# Design review: an antibody Fv against a grass chitinase

The starting design is an antibody Fv of 233 residues, modelled against a chitinase from Poaceae, of which the sequence below may be one domain. All structures and outcomes here come from computational predictions assessed at the interface, not from measurement.

Target: MDGASKNYYCKDNMQWPCQPGKQYYGRGPLQISWNYNYGPAGMDIGFDGLRNPEKVAQDATVSFKTTLWFWMKNFGVNPGSNDLSC

Starting design: VH: DVQLVESGGGLVQPGGSRKLSCSASGFTFSRNVMHWVRQAPEKGLEWVAYIYISPSIKYYADTVKGRFTISRDDPKNTLFLQMTSLRSEDTAMYYCVRASLLAGNLIMDFWGQGTTLTVSS VL: DIVMTQATSSVPVTPGESVSISCRSSKSVLFTDDINLLYWFLQRPGQSPQLLIYRASDRYSGVPDRFSGSGSGTAFTLTISRLEAEDVGVYYCMQDLEGPLTFGAGTKLELK

Computed backbone of the complex, before any changes:
């Protein structure tokens, strides 16, 4: 039951400080999770990923760009490619 | 070319106030985390403050909390440090520092030349 | 606070030699995916600091390959091979795993 705890998806740190009352659970097709993914996604795309993580699910442009960003970060290729090496 | 130019230093009496500015150019200022870092004479580096791309996300070293306020004016590419209740131990070179995103990590990859604040009677 | 310790404050050096600078942290700076949030900066005389190494071992763009970083967790080393005169200055390690962001006290390299 404790999987809904706000601390489960928050690994607080100096680079990507978790914001009060915000939860960084999985959103979007690739289930972007954790403050240390929302923060840099926000910087790269141009939205406040730390205070407004909900935009990943609510804004189609943010959702699309965040999905591509996360794919490129973790797999190193476009989503339609068979080459998954970094 | 990336440039960070700090200004607003100088001599201030204890208990006084001063606002430092940092003018940025050569990069998308609004998409970068910014810091202030200071260096007392013949001493090491001390982090002072952090501001995210959202100006409301700010953090301070305990030594300055409550006295200093970091802020940014993104349309004017300018970072600020408002300092109040200044003490002699605030005497230092103050650096404006860009923290860029590289492969998911913030890195403090560009430092201005600094502006000197001297707090003395 | 994470304390960053550079045990050696000054090292006299000669161009052409290899030199190593140590940094220890009071707590592991290892983050997710085996990433060490450990950085090295050089401050040359009269200049502001410049980034050399991030993630303990990755050279920042434009940094010569004679600079190399190693280590993990709590113990880190910056090695400068074939040292050049321009490499003199103060070397700082830094962590940003936990706030406050903290630096080592610095290790000064100076020509003999």
């Amino acid at each position: 039951m404790d999987g809904a705890s706000k601390n489960y998806y928050c690994k607080d740190n100096m680079q990507w400080p978790c914001q009060p009352g915000k939860q960084y659970y999985g959103r979007g097709p690739l289930q972007i999770s954790w403050n240390y993914n929302y923060g840099p996604a926000g910087m790269d795309i141009g939205f406040d990923g730390l205070r407004n993580p909900e935009k990943v699910a609510q804004d189609a442009t943010v959702s699309f760009k965040t999905t591509l960003w996360f794919w490129m970060k973790n797999f190193g290729v476009n989503p339609g490619s068979n080459d998954l090496s970094c | 070319d990336v440039q960070l130019v700090e200004s607003g230093g100088g001599l201030v009496q204890p208990g006084g106030s001063r606002k430092l500015s940092c003018s940025a150019s050569g990069f998308t200022f609004s998409r970068n985390v910014m810091h202030w870092v200071r260096q007392a004479p013949e001493k090491g580096l001390e982090w002072v403050a952090y501001i995210y791309i959202s100006p409301s996300i700010k953090y301070y070293a305990d030594t300055v909390k409550g006295r200093f306020t970091i802020s940014r004016d993104d349309p004017k590419n300018t970072l600020f440090l408002q300092m109040t209740s200044l003490r002699s131990e605030d005497t230092a070179m103050y650096y404006c520092v860009r923290a860029s995103l590289l492969a998911g990590n913030l890195i403090m990859d560009f430092w201005g030349q600094g502006t000197t604040l001297t707090v003395s009677s | 606070d994470i304390v960053m310790t550079q045990a050696t404050s000054s090292v006299p050096v000669t161009p052409g030699e290899s030199v190593s600078i140590s940094c220890r942290s009071s707590k592991s700076v290892l983050f997710t995916d085996d990433i060490n949030l450990l950085y090295w900066f050089l401050q040359r005389p009269g200049q502001s600091p410049q980034l050399l190494i991030y993630r303990a071992s990755d050279r920042y763009s434009g940094v010569p390959d004679r600079f190399s970083g190693s280590g993990s967790g709590t113990a880190f080393t910056l090695t400068i091979s074939r040292l050049e005169a321009e490499d003199v200055g103060v070397y700082y390690c830094m962590q940003d795993l936990e706030g406050p962001l903290t630096f080592g006290a610095g290790t000064k390299l100076e020509l003999k």

Numbering is sequential along each chain. Antibody residues are marked heavy or light, and all others belong to the target.

The Fv surrounds the target loop from Met14 to Pro17. Heavy Leu101 and Leu106, both in CDR-H3, lie against target Trp16 and Met43, while CDR-H2 reaches Asp48, Leu50 and Arg51. Both chains enclose Met14, and CDR-L1 covers Lys11, Asn13 and Tyr36. Each mutant is built on the best design so far, the incumbent, and compared with it.

## 1. Heavy Y52G/S54T

The modelled interaction gets weaker. In CDR-H2, heavy Tyr52 rests against target Trp16, Met43 and Leu50 and hydrogen-bonds to the Gly39 backbone. Glycine keeps none of this. Heavy Thr54 preserves serine's hydrogen bond to Asp48 and adds contact with Arg51, so the missing ring is the likelier cause.

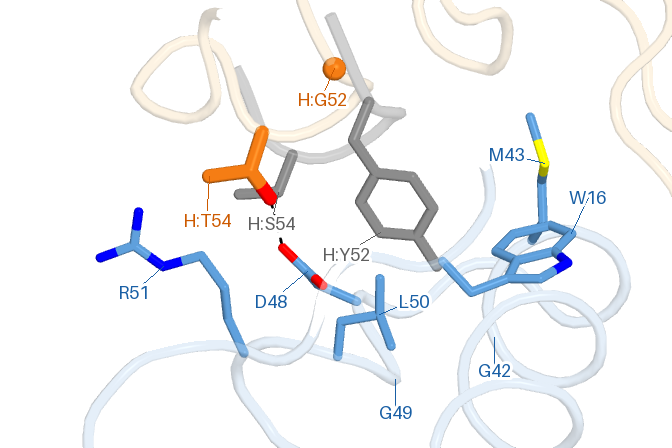
Heavy Y52G/S54T, with old side chains in gray, new ones in orange, and target residues including Trp16, Met43 and Asp48 in blue. Dashes in these pictures mark polar contacts in a single prediction; the description keeps to bonds found in a majority of the models.

## 2. Heavy I53V/L101V, light F31Q/L97D

This mutant is expected to reduce affinity. Heavy Val53 still meets Met43, but heavy Val101 no longer reaches Pro40 and Asp44 as leucine does. Light Gln31 trades aromatic packing for a backbone hydrogen bond to Lys11, and light Asp97 loses the backbone pairing with Met14. New hydrogen bonds elsewhere apparently fail to compensate, though no single change can be blamed.

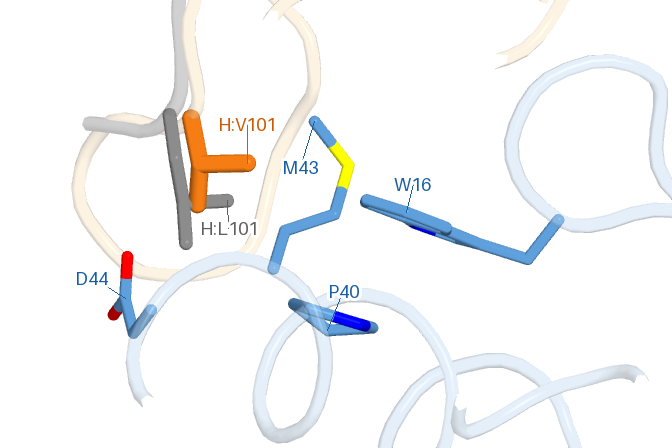
Heavy L101V beside target Trp16, Pro40, Met43 and Asp44.

## 3. Heavy G104F, light D96V

The pair is predicted to stabilize the complex and becomes the incumbent. Heavy Gly104 only grazes the target, whereas phenylalanine extends from CDR-H3 onto Trp69 and Lys73, whose ring and long aliphatic chain both suit an aromatic neighbour. Light Val96 stays against Gln15 but gives up aspartate's hydrogen bond to it and the contact with Met14. The added packing plausibly drives the gain, although neither change is tested alone.

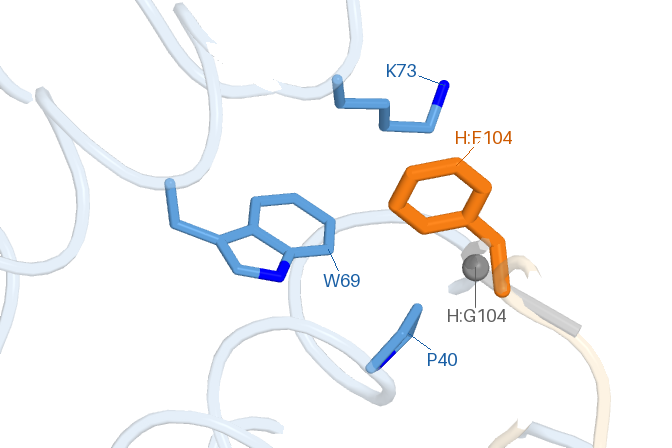
Heavy G104F with target Pro40, Trp69 and Lys73.

## 4. Heavy Y52H, light E98M

The modelled interaction gets stronger, and both changes carry forward. The incumbent's heavy Tyr52 contacts Trp16 and Leu50. Histidine keeps a ring against Trp16, picks up Pro17 and hydrogen-bonds to the Gln15 backbone, suggesting that a compact polar ring suits this loop. Light residue 98 only brushes Met14 before and after, so the contacts do not reveal its contribution.

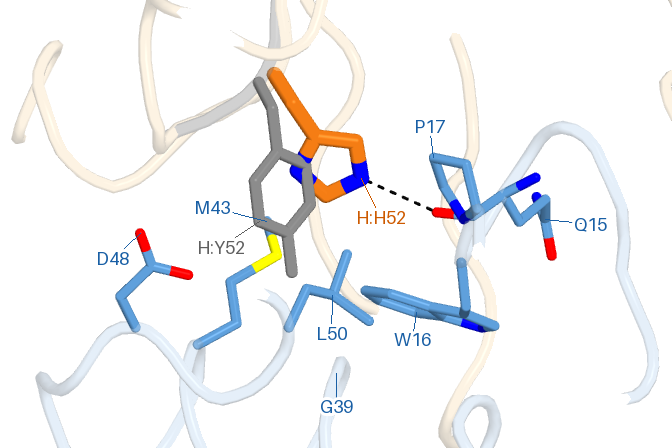
Heavy Y52H among target Gln15, Trp16, Pro17 and Leu50.

## 5. Heavy S54E/S100L

These changes are predicted to be severely damaging. Heavy Ser54 hydrogen-bonds to Asp48, and glutamate puts a negative charge beside that same carboxylate. Repulsion is a likely cost despite added contact with Arg51. Heavy Leu100 loses serine's marginal touch on Met43 and may share the blame.

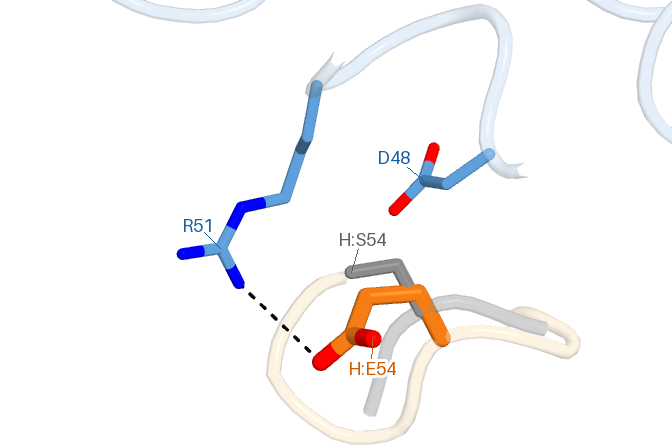
Heavy S54E next to target Asp48 and Arg51.

## 6. Heavy Y50I/I53V/F104R/N105L

The set is predicted to be tolerated, with no clear gain, so the incumbent stays. Heavy Arg104 exchanges packing against Trp69 and Lys73 for hydrogen bonds to Trp16, Asn37 and Asn74 and contact with Pro40. Meanwhile, heavy Ile50 loses tyrosine's hold on Met14, and heavy His52 and light Tyr39 lose their hydrogen bonds to Gln15. Heavy Val53 still meets Met43, and heavy Leu105 stays peripheral. Gains and losses seem to cancel.

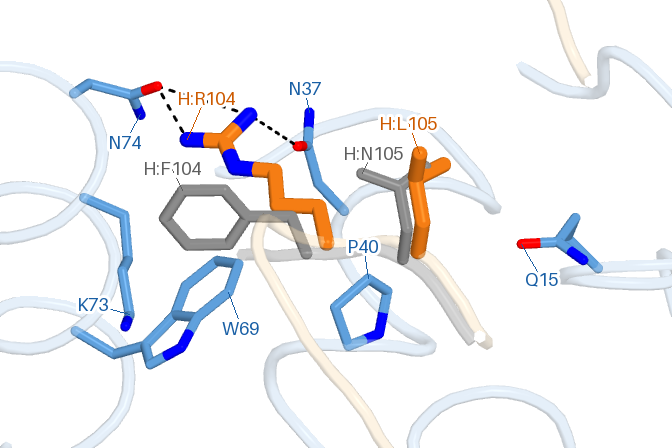
Heavy F104R/N105L with target Gln15, Asn37, Pro40, Trp69, Lys73 and Asn74.

## 7. Heavy L106K, light T32R

Affinity is expected to fall sharply. Heavy Lys106 keeps leucine's contacts with Gln15, Trp16 and Met43 and even adds a hydrogen bond, while light Arg32 adds contact with Lys11. However, heavy His52 and light Tyr39 lose their bonds to Gln15. A plausible further cost is stripping water from a charged group beside the nonpolar Trp16 and Met43, a penalty that retained contacts can hide.

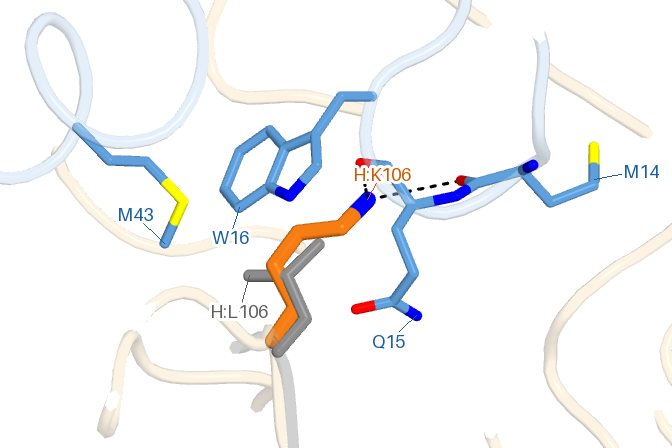
Heavy L106K amid target Met14, Gln15, Trp16 and Met43.

## 8. Heavy Y50V/Y59M/L106R, light L37W

This combination is predicted to destabilize the complex greatly. The Fv cannot be placed reliably, so its new contacts are unknown. The changes remove two tyrosines that cover Met14, put a charge at heavy position 106 and enlarge light residue 37 near Gln15. Any of these could contribute.

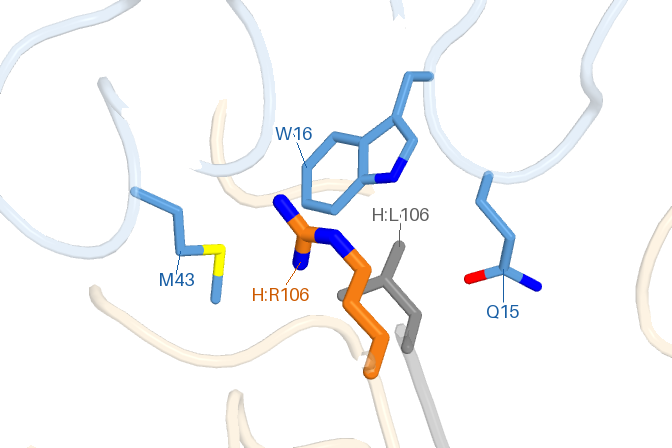
Heavy L106R with target Gln15, Trp16 and Met43.

## 9. Heavy H52L/I53A/L106K, light M98Q

The modelled interaction gets much weaker. Of histidine's three partners, heavy Leu52 retains only Pro17. Heavy Ala53 and heavy Lys106 both let go of Met43, while light Gln98 remains at the fringe of Met14. Thinner packing around Trp16 and Met43 probably explains much of the loss.

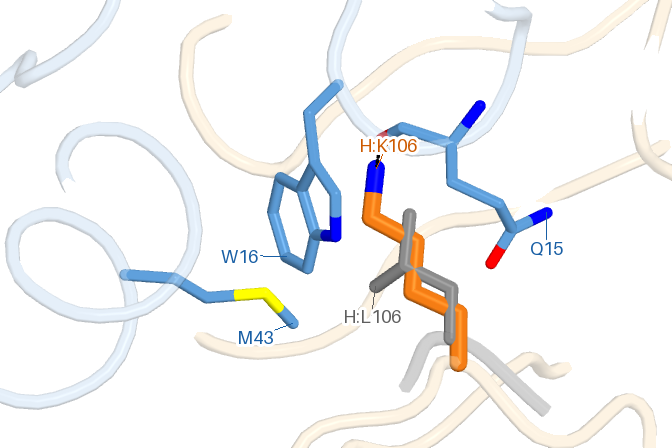
Heavy L106K alongside target Gln15, Trp16 and Met43.

## 10. Heavy I53V/L106R

A large drop in affinity is expected, and no dependable binding arrangement emerges. Heavy I53V keeps its Met43 contact in mutants 2 and 6, the latter predicted to be tolerated. Suspicion therefore falls on heavy Arg106, a long, charged replacement for the leucine that lies against Trp16 and Met43.

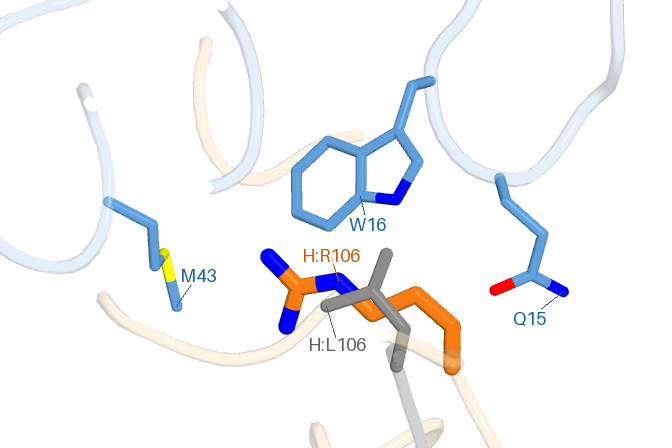
Heavy L106R shown with target Gln15, Trp16 and Met43.

## 11. Heavy Y50Q/Y59P, light T32M/G99L

The prediction is for severe damage. Heavy Gln50 only skims Met14, and heavy Pro59 loses tyrosine's contacts with Met14 and Pro17. Neighbours loosen too: heavy Trp47 leaves Met14, and heavy His52 leaves Gln15 and Trp16. Light Met32 gains Lys11 and light Leu99 settles against Met14, but these additions apparently cannot replace the CDR-H2 rings.

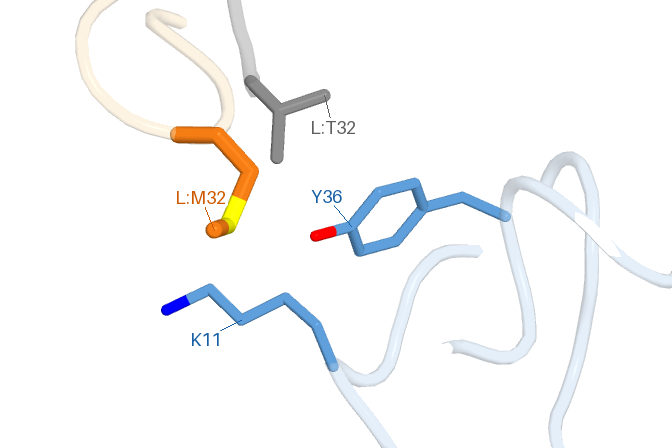
Light T32M near target Lys11 and Tyr36.

## 12. Heavy S56Q/S100L, light L37M/V96T

This mutant is predicted to destabilize the complex. The contacts do not explain why: heavy Gln56 gains a hydrogen bond to Arg51, light Thr96 gains one to Gln15, and light Met37 makes firmer contact with Gln15. Heavy Leu100 finds no stable partner, as in mutant 5, making it a possible but unproven liability.

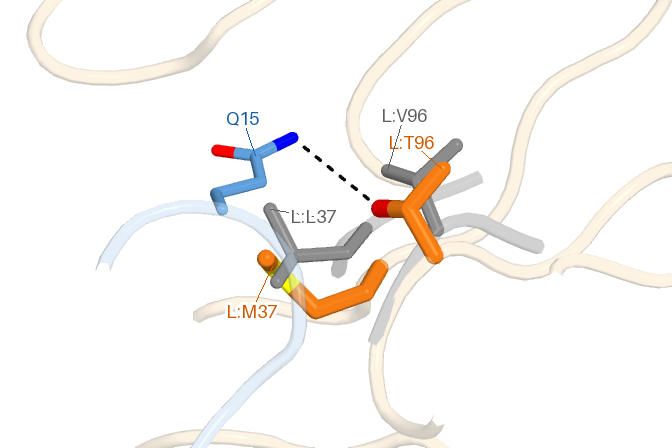
Light L37M/V96T around target Gln15.

## 13. Heavy I57V, light D33Y

Together these changes are expected to reduce affinity greatly. Heavy Ile57 spans Gln19, Leu50 and Arg51, whereas valine, one carbon smaller, merely grazes Pro17 and Gln19. Light Tyr33 gains contact with Tyr36, while light Val96 loses Gln15. The lost isoleucine packing is the most visible explanation, though a cost from the tyrosine cannot be excluded.

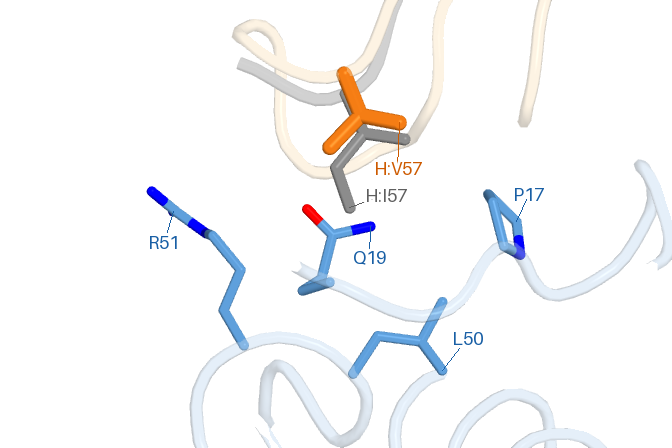
Heavy I57V with target Pro17, Gln19, Leu50 and Arg51.

## 14. Heavy A103Y, light F31D/T32S/D33E

The four changes are predicted to be advantageous and form the new incumbent. Two positions without steady partners now engage. Heavy Tyr103 lies against Pro79 and Gly80, and light Glu33, longer than aspartate, meets Tyr36 and forms a salt bridge with Lys73.

Light Asp31 surrenders phenylalanine's packing, light Ser32 shifts from Tyr36 to Lys11, and some contacts with Met14 and Gln15 disappear. The wider footprint seems to outweigh these losses, but credit belongs to the set.

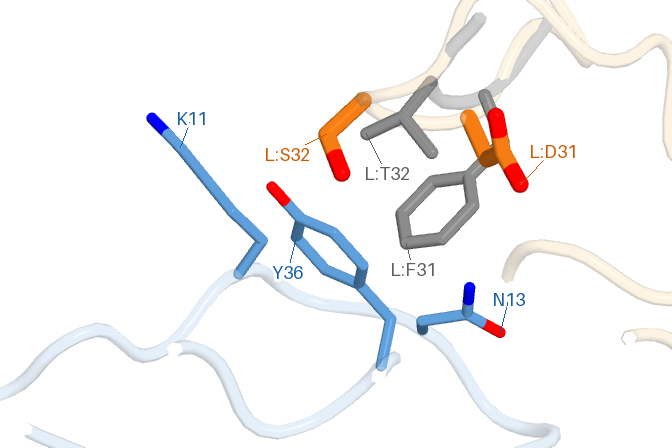
Light F31D/T32S beside target Lys11, Asn13 and Tyr36.

## 15. Heavy V33A/L106N

The modelled interaction becomes far weaker, and the placement is too uncertain to read contacts from. Heavy Val33 is only marginally in touch with Met43 in the incumbent, so replacing heavy Leu106 is the likelier problem. Asparagine is neutral and similar in size to leucine, which suggests that polarity is unwelcome here even without charge.

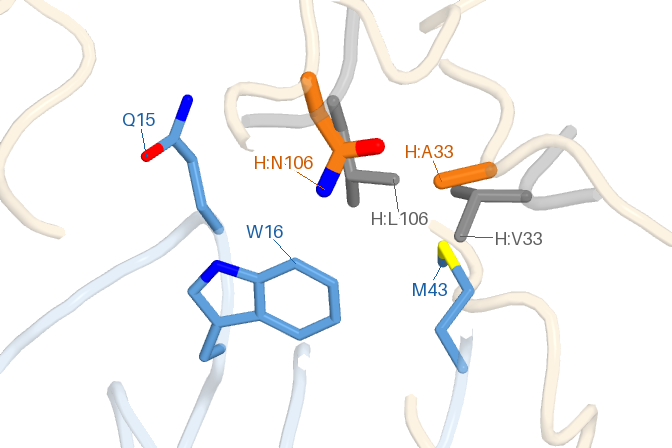
Heavy V33A/L106N with target Gln15, Trp16 and Met43.

## 16. Heavy N32M/Y103T

Strong destabilization is predicted. Heavy Thr103 gives up Pro79 and Gly80 and only brushes Lys73, while heavy Met32 has no lasting contact. CDR-H3 gains backbone hydrogen bonds to Gln15, but heavy Leu106 comes away from Trp16 and Met43. The tyrosine may therefore help position the loop as well as supply its own packing.

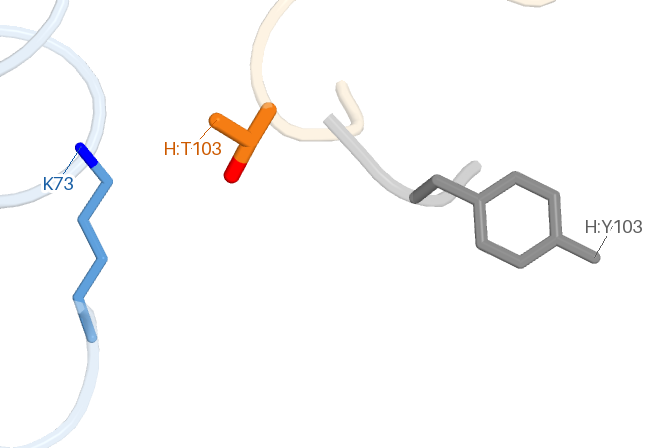
Heavy Y103T near target Lys73, with the old binder laid onto the new pose.

## The resulting design

Mutant 14 is the best overall. It carries heavy Y52H/A103Y/G104F and light F31D/T32S/D33E/D96V/E98M, accumulated through mutants 3, 4 and 14. Its interface is confidently predicted, and its modelled interaction is far stronger than the starting design's.

Final design: VH: DVQLVESGGGLVQPGGSRKLSCSASGFTFSRNVMHWVRQAPEKGLEWVAYIHISPSIKYYADTVKGRFTISRDDPKNTLFLQMTSLRSEDTAMYYCVRASLLYFNLIMDFWGQGTTLTVSS VL: DIVMTQATSSVPVTPGESVSISCRSSKSVLDSEDINLLYWFLQRPGQSPQLLIYRASDRYSGVPDRFSGSGSGTAFTLTISRLEAEDVGVYYCMQVLMGPLTFGAGTKLELK

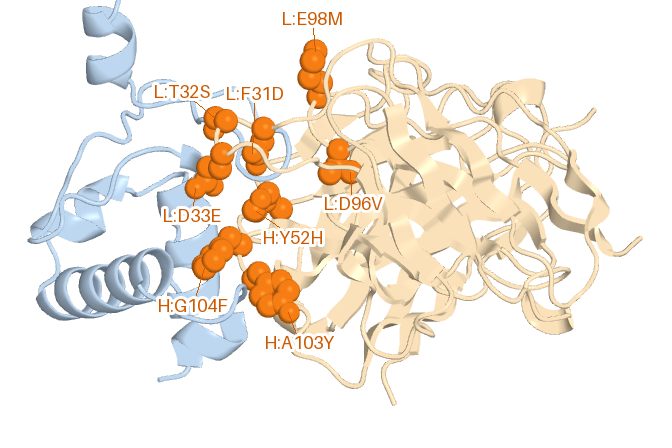
The whole final complex, with the target in pale blue, the binder in pale orange and side chains that differ from the start as orange spheres.

## What this target wants from a binder

The predictions favor a nonpolar centre, with heavy Leu101 and heavy Leu106 against Trp16 and Met43. Around it they favor rings along the Met14 to Pro17 loop, supplied by heavy Tyr50, His52 and Tyr59, with light Leu97 pairing with the Met14 backbone. Elsewhere in CDR-H2, they prefer a small hydrogen-bond donor at heavy 54 facing Asp48, and isoleucine's reach at heavy 57.

At the edge, the favored combination has aromatics at heavy 103 and 104, reaching Pro79, Gly80, Trp69 and Lys73, and glutamate at light 33 opposite Lys73. Arginine at heavy 104 is predicted to be tolerated in one combination.

The predictions argue against charged or polar residues at heavy 106, an acid beside Asp48, and trimming heavy 52, 57 or 103. Extra hydrogen bonds do not reliably make up for lost packing. Because every mutant combines changes, these preferences for individual positions remain inferences.